The surface this nanobody covers is a patch of strands and loops on a PemK/MazF family toxin from Actinomycetes. Leucine and valine side chains lie among charged residues there, beside the toxin's C-terminal tail.

Target sequence: MQYAVEVDGEPDPGEVVWGWVPYEDDPTRGKDRPVLLLAHHDSEWVGLMLSSQDHTRDPEREARHGRHWMDVGAGGWDREGRPSEVRLDRLLRLDDASIRREGAALPRPVFDQVVARAKQFHDLG

Starting nanobody: QLQLVESGGGLVQAGGSMRLSCAASRNVRGYYVGWHRQAPGKQRELVAKIFEYRATYADSVKGRFTISRDNTKNTVYLQMNSLKVEDTAVYYCAAESILGRQVYWGQGTQVTVSS

Folding the sequences together gives this model.
């Protein structure tokens, strides 16, 4: 299935793109991950990573390690239709050249909930 | 609120080295934290900033200055090598909210480079 995206369009808040996400404990290594775009500022995108693993089964264990997740449902960023979670406590910054768009996005109500929750961890002002 | 306290400034001869420290009153994860400087009669300018492990430098200090952080101490450092008289300024630590709408400033520390 091919998503038709405007060639001259810019990414938007709420879009899910792919980008390289360094590991926190070893930033010389990393993984390509879906990234929810929140805002564009100072020539960068600010975003949060997504994962298809269910970290909400043991949220106390995750919280002990400083990781906080929220369910965001399924969408076009996962060809198998698996539900995803967004990591709320770790902000990412990606320049325009480092993101890869596939035309997927969160529903607006889910995006608004993510932003509200992320504000508990970040000074998004 | 968030408080920033600079230390490490003083007098140094040209060609010398100095390390500035910026101690934060709480965790600054998620902030850009950086150093700005202001020489007499000049506008304040960004010297270096850091987010996680990614640093950005002004062209005038690239290769001479290194910014780093120690999250266990809530402290950001500026290592200044090969200092020049033109590096003389008051150096300010700043922590910037994600979208830049709120900036917390330290009181500043004087760096004087003598020939």
């Amino acid at each position: 299935m091919q998503y038709a995206v405007e060639v001259d369009g810019e990414p938007d808040p709420g879009e899910v793109v792919w980008g390289w996400v360094p590991y926190e404990d070893d930033p010389t290594r990393g993984k390509d991950r879906p990234v929810l775009l929140l805002a564009h500022h100072d020539s960068e995108w600010v975003g949060l990573m997504l994962s298809s693993q269910d970290h909400t089964r043991d949220p106390e264990r995750e919280a002990r390690h400083g990781r906080h997740w929220m369910d965001v449902g399924a969408g076009g960023w996962d060809r198998e239709g698996r539900p995803s979670e967004v990591r709320l406590d770790r902000l990412l910054r990606l320049d325009d050249a480092s993101i890869r768009r596939e035309g997927a996005a969160l529903p607006r109500p889910v995006f608004d909930q993510v932003v509200a929750r992320a504000k508990q961890f970040h000074d998004l002002g | 609120q968030l408080q920033l306290v600079e230390s490490g400034g003083g007098l140094v001869q040209a060609g010398g080295s100095m390390r500035l420290s910026c101690a934060a009153s709480r965790n600054v994860r998620g902030y850009y934290v950086g150093w700005h400087r202001q020489a007499p009669g000049k506008q304040r300018e960004l010297v270096a900033k850091i987010f996680e492990y990614r640093a950005t430098y002004a062209d005038s200090v690239k290769g001479r200055f290194t910014i780093s952080r120690d999250n266990t101490k809530n402290t950001v450092y500026l290592q200044m090598n090969s200092l020049k008289v033109e590096d003389t300024a008051v150096y300010y630590c700043a922590a910037e909210s994600i979208l830049g709408r709120q900036v917390y400033w330290g009181q500043g520390t004087q760096v004087t480079v003598s020939s």

Nobody has measured binding here; every structure and outcome comes from computational prediction. Numbering runs sequentially along each chain, without an antibody scheme. Each step edits the best binder so far, called the template.

## Step 1: G100→L

G100, in the binder's CDR3, grazes target H41 and G125. Would G100→L bind better or worse than the template?

Prediction: Worse. The variant has no reliable placement, perhaps because leucine crowds the loop.

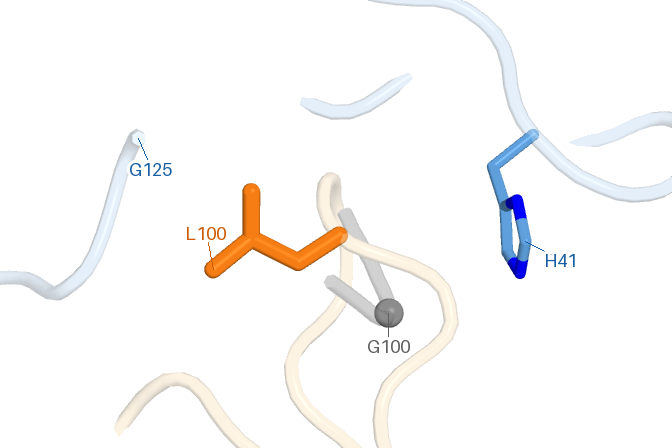
G100→L beside target H41 and G125, with the old side chain gray, the new one orange and target residues blue. Only one of the repeated predictions is pictured each time, with dashes for its possible hydrogen bonds; the description keeps to bonds found in a majority of the models.

## Step 2: Y53→F and S97→D

Binder Y53, in CDR2, rests against target P22 and P27, while binder S97, in CDR3, hydrogen-bonds to the backbone of target G125. Would you expect these edits to destabilise the complex?

Prediction: Yes, severely. No dependable binding mode emerges. Aspartate may repel the target's terminal carboxylate, though the lost tyrosine hydroxyl could also matter.

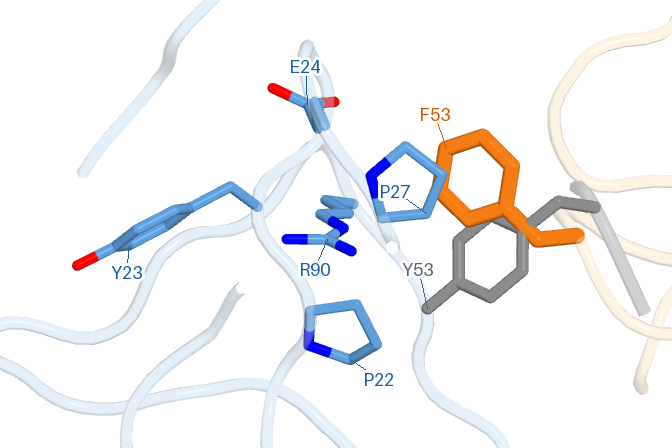
Y53→F overlaid on the template, near target P22, E24 and P27.

## Step 3: R29→K and L99→M

Binder R29, in CDR1, forms salt bridges with target E24 and D89. Binder L99, in CDR3, lies against target L124 and G125, its backbone bonding to target H41 and G125. Do these edits favour or disfavour binding?

Prediction: They strongly disfavour it. The placement becomes uncertain. Charge and hydrophobicity are preserved, so side-chain shape may matter at either site.

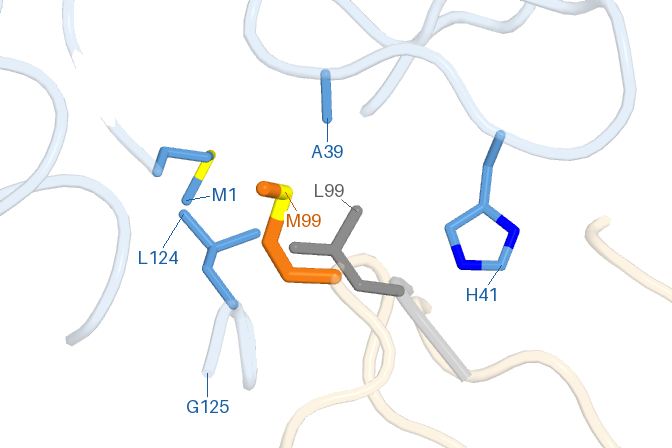
L99→M among target H41, L124 and G125.

## Step 4: F51→L and S97→T

Binder F51, in CDR2, leans on target L91 and R93, and binder S97 bonds to target G125. With both edits, how would the binder fare?

Prediction: Likely worse than the template. Its contacts are unresolved; either the missing ring or threonine's added methyl could be responsible.

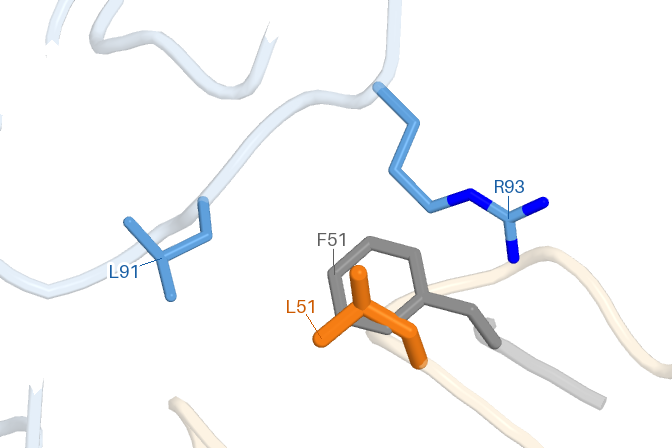
F51→L beside target L91 and R93.

## Step 5: S97→N and L99→H

Binder S97 and L99 both hold target G125. Claim: this variant and the template bind about equally. True or false?

Prediction: False; the variant binds far worse. It finds no clear position, possibly because an amide or an imidazole fits poorly against the tail.

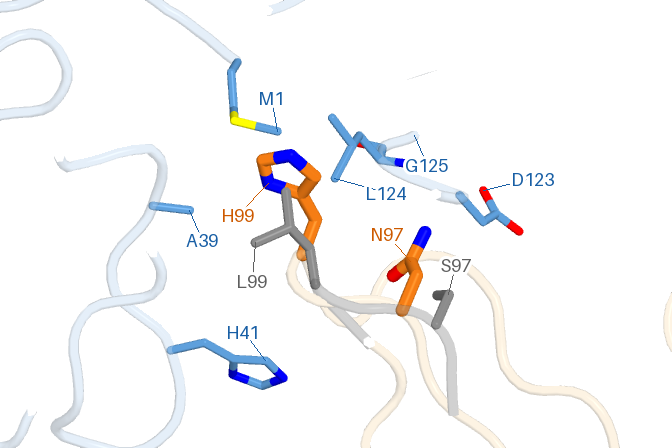
S97→N and L99→H near target H41, D123, L124 and G125.

## Step 6: G30→L and S97→F

Binder G30, in CDR1, just brushes target L91, and binder S97 bonds to target G125. Would this variant bind better or worse?

Prediction: Far worse, with no trustworthy arrangement. Both edits add bulk and one removes a hydroxyl, so crowding or a lost bond is plausible. The starting design remains the template.

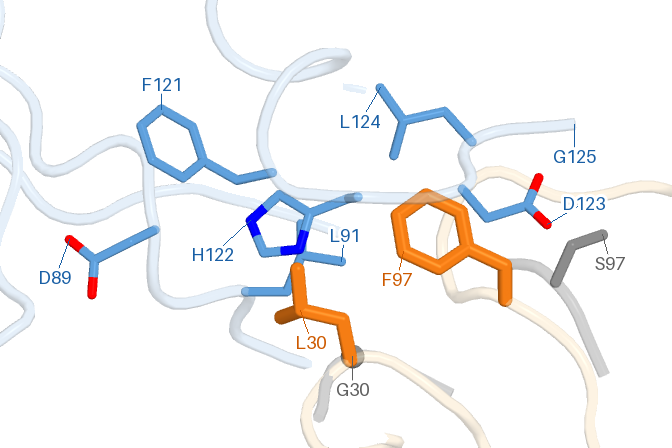
G30→L and S97→F overlaid on the template, near target L91, H122 and G125.

## Step 7: I98→V

Binder I98, in CDR3, nestles among target V46, L91, D123 and L124. Would you expect I98→V to destabilise the complex?

Prediction: No, the complex is likely much more stable. Valine keeps those neighbours and adds backbone-to-backbone hydrogen bonds with target D123 and G125, while binder Y53 gains a bond to the backbone of target E24. Being one carbon smaller may let the loop settle closer to the tail. This variant becomes the template.

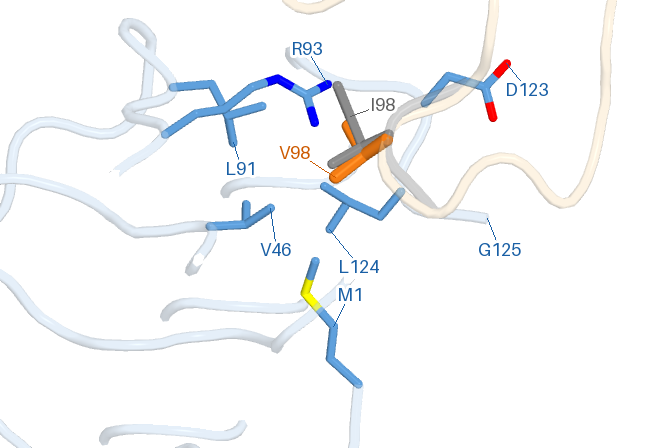
I98→V among target V46, L91, D123, L124 and G125.

## Step 8: E52→Q

Binder E52, in CDR2, forms a salt bridge with target R90. Does E52→Q favour or disfavour binding?

Prediction: It strongly disfavours binding. Glutamine hydrogen-bonds to the backbone of target L91 instead, apparently a poor exchange for pairing opposite charges.

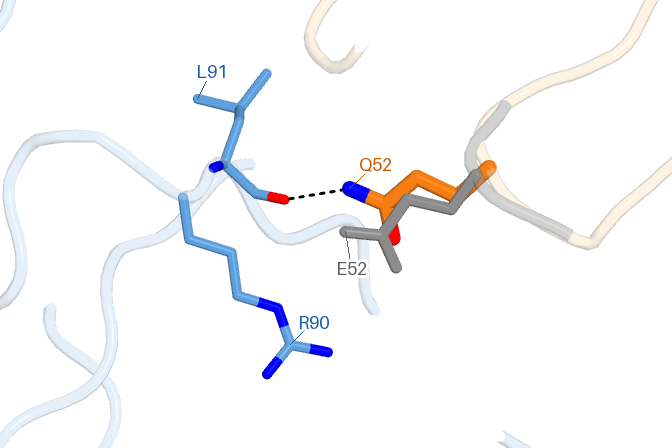
E52→Q beside target R90 and L91.

## Step 9: F51→L

Binder F51 still covers target L91 and R93. Were the template to carry F51→L alone, how would it fare?

Prediction: Likely far worse, with no settled placement. Leucine is hydrophobic too, but probably cannot replace a flat ring lying against arginine.

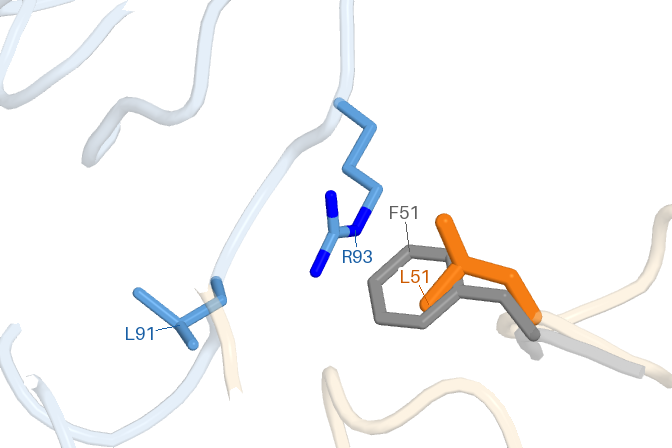
F51→L with target L91 and R93.

## Step 10: E52→Q and T56→S

In the binder's CDR2, E52 pairs with target R90, while T56 has no lasting contact. Claim: these edits leave binding about equal. True or false?

Prediction: False; binding is far worse. The geometry is uncertain, but step 8 suggests that losing the charge could suffice.

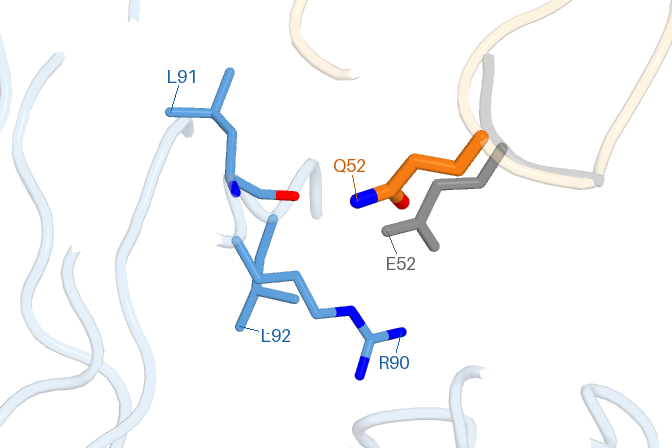
E52→Q overlaid on the template, near target R90, L91 and L92.

## Step 11: R54→S

Binder R54, in CDR2, makes a salt bridge with target E44 and bonds to the backbone of target R93. Would R54→S bind better or worse?

Prediction: Far worse. No clear interface forms, presumably because short, neutral serine cannot reach those partners.

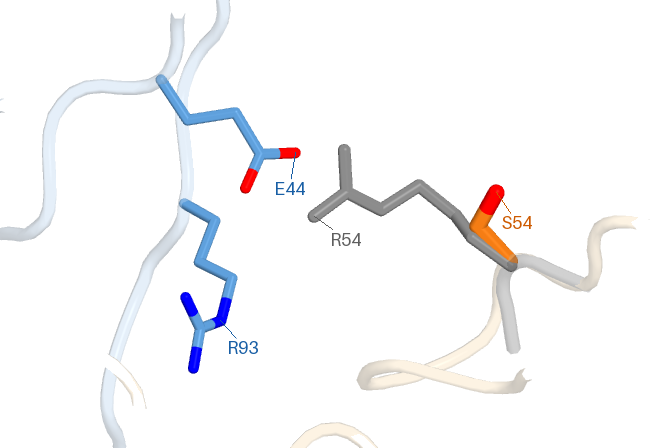
R54→S overlaid on the template, near target E44 and R93.

## Step 12: R26→Q and G30→S

In the binder's CDR1, R26 skims target D123, and the backbone of G30 now bonds to target R93. Would you expect these edits to destabilise the complex?

Prediction: No, it is likely stabilised. Binder S30 keeps that bond, touches target L91 and H122, and hydrogen-bonds to the latter. Binder G100 gains a backbone bond with target G125, while binder Q26 has no steady partner. Serine seems the likelier contributor, though neither edit is tested alone. Both enter the template.

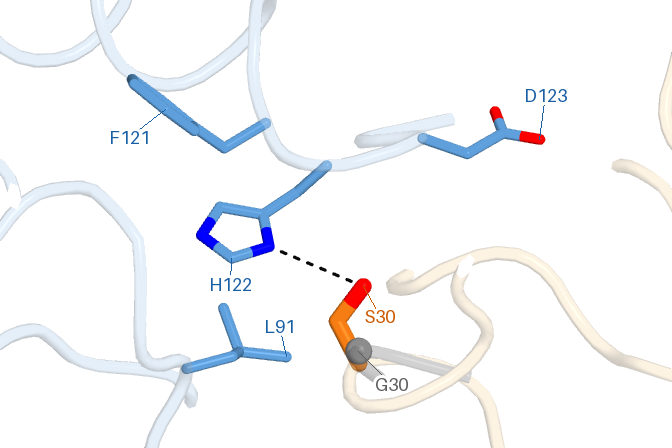
G30→S beside target L91, F121, H122 and D123.

## Step 13: S30→I and R54→H

Binder S30 bonds to target H122, and binder R54 spans target E44 and R93. Do these edits favour or disfavour binding?

Prediction: They strongly disfavour it, leaving the contacts undefined. Isoleucine lacks a hydroxyl, and histidine is shorter than arginine and mostly neutral; either could explain this.

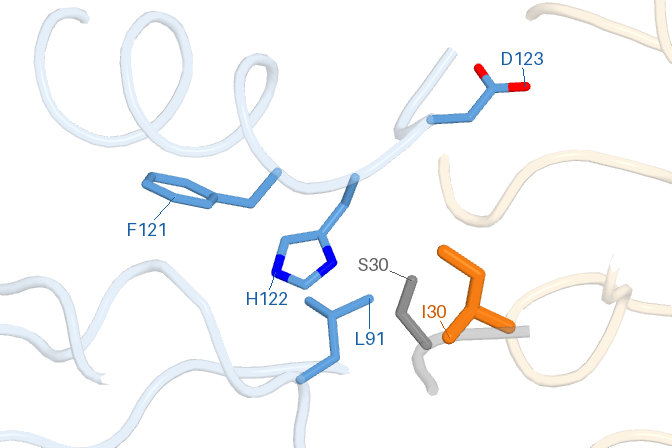
S30→I near target L91 and H122.

## Step 14: F51→R and Y104→D

Binder F51 meets target L91 and R93, and binder Y104, in CDR3, hydrogen-bonds to target D123. How would the binder fare with both edits?

Prediction: Likely far worse, without a reliable fit. Each edit may bring like charges together, at target R93 and D123 respectively.

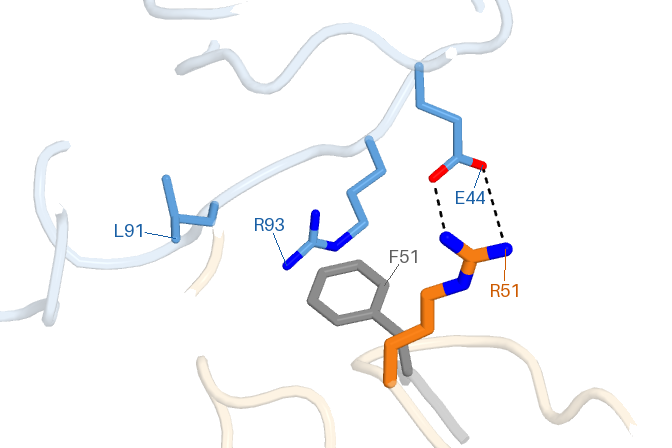
F51→R near target E44, L91 and R93.

## Step 15: K49→E and Y104→R

Binder K49, in CDR2, only just reaches target D42, and binder Y104 bonds to target D123. Claim: this variant matches the template. True or false?

Prediction: False; it binds far worse and cannot be placed with certainty. Glutamate may repel target D42, or arginine, despite its complementary charge, may not fit where tyrosine does.

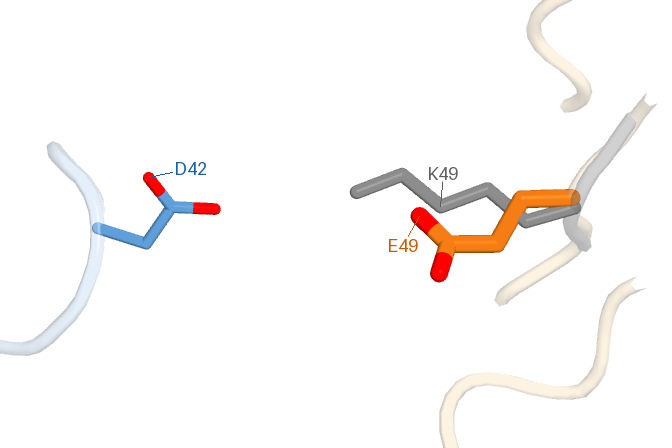
K49→E overlaid on the template, near target D42.

## Step 16: R54→S

Binder R54 now lies along target R93, besides bonding to it and to target E44. On this template, would R54→S bind better or worse?

Prediction: Worse. Serine makes no lasting contact. The backbone of binder V98 gains a bond to target R93, seemingly too little to repay the lost salt bridge.

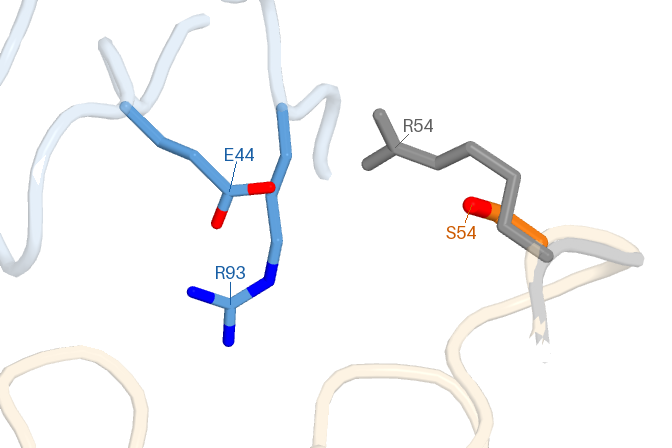
R54→S beside target E44 and R93.

## Step 17: Y32→F and Y104→T

Binder Y32, in CDR1, touches target E44 and R93 and hydrogen-bonds to the former; binder Y104 bonds to target D123. Would you expect these edits to destabilise the complex?

Prediction: Yes, greatly. The interface is unresolved, but each edit could cost a hydrogen bond to a target acid.

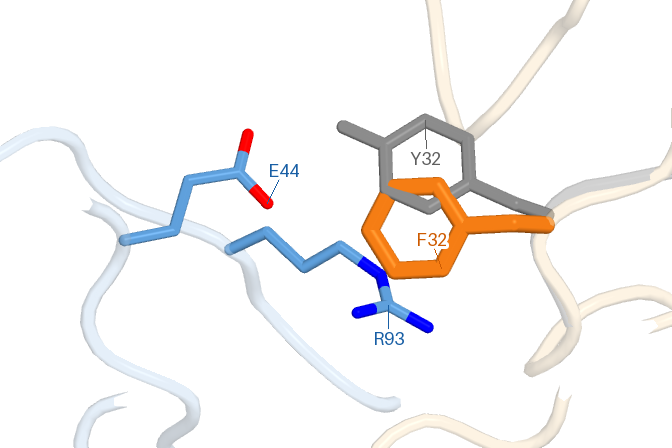
Y32→F overlaid on the template, near target E44 and R93.

## Step 18: F51→L

Binder F51 sits against target L91 and R93 in this template too. Does F51→L favour or disfavour binding here?

Prediction: It strongly disfavours binding. Leucine keeps target R93 but loses target L91, and binder Y32 stops resting on target E44. The ring may therefore both span the patch and support its neighbour.

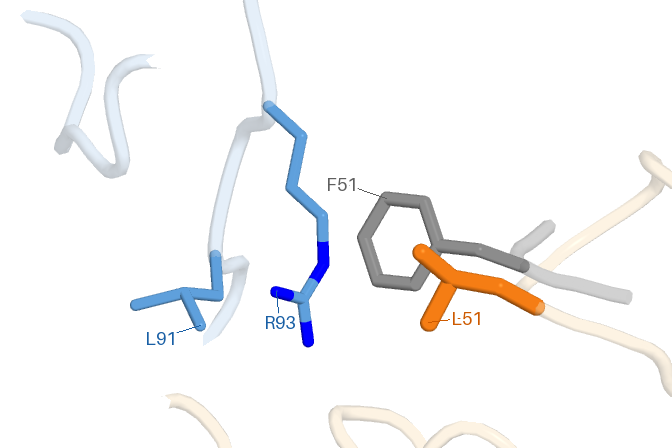
F51→L next to target L91 and R93.

## Step 19: G100→H

Binder G100 shares a backbone hydrogen bond with target G125. With G100→H, how would the binder fare?

Prediction: Likely far worse, with no convincing placement. As with leucine in step 1, the loop may need glycine's small size or backbone freedom.

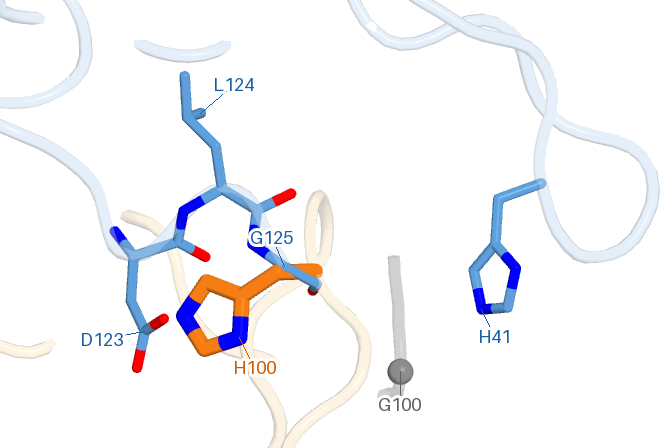
G100→H overlaid on the template, near target H41 and G125.

## What the predictions favour

The best design carries R26→Q, G30→S and I98→V, and is predicted to bind far better than the start, through a confidently modelled interface.

Final sequence: QLQLVESGGGLVQAGGSMRLSCAASQNVRSYYVGWHRQAPGKQRELVAKIFEYRATYADSVKGRFTISRDNTKNTVYLQMNSLKVEDTAVYYCAAESVLGRQVYWGQGTQVTVSS

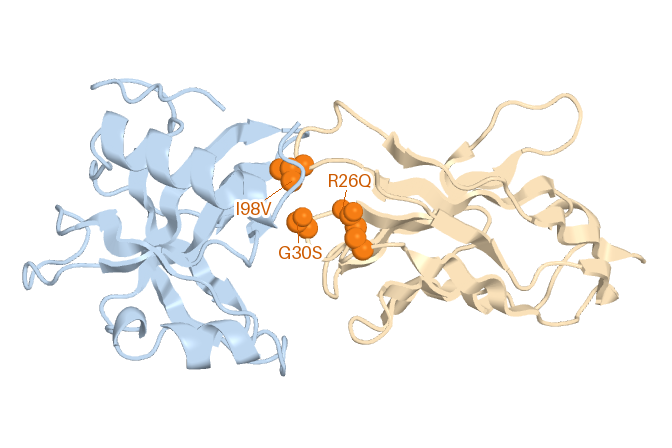
The final complex, with the target pale blue, the binder pale orange and the side chains changed from the start as orange spheres.

The predictions favour a compact CDR3 whose backbone hydrogen-bonds to the target's tail. That means serine at binder position 97, valine at 98 against target V46, L91 and L124, leucine at 99 and glycine at 100.

In CDR2, they favour a phenyl ring at 51 over target L91 and R93, an acid at 52 facing target R90, and arginine at 54 reaching target E44. Binder R29, S30, Y32, Y53 and Y104 supply further polar bonds, although they, like S97 and L99, are tested only in paired edits.

The changes to avoid, on these predictions, are removing the ring at 51, neutralising 52 or 54 and enlarging 100. Less certainly, the same goes for bulky side chains at 30 or 97 and for charges that match those on the target opposite.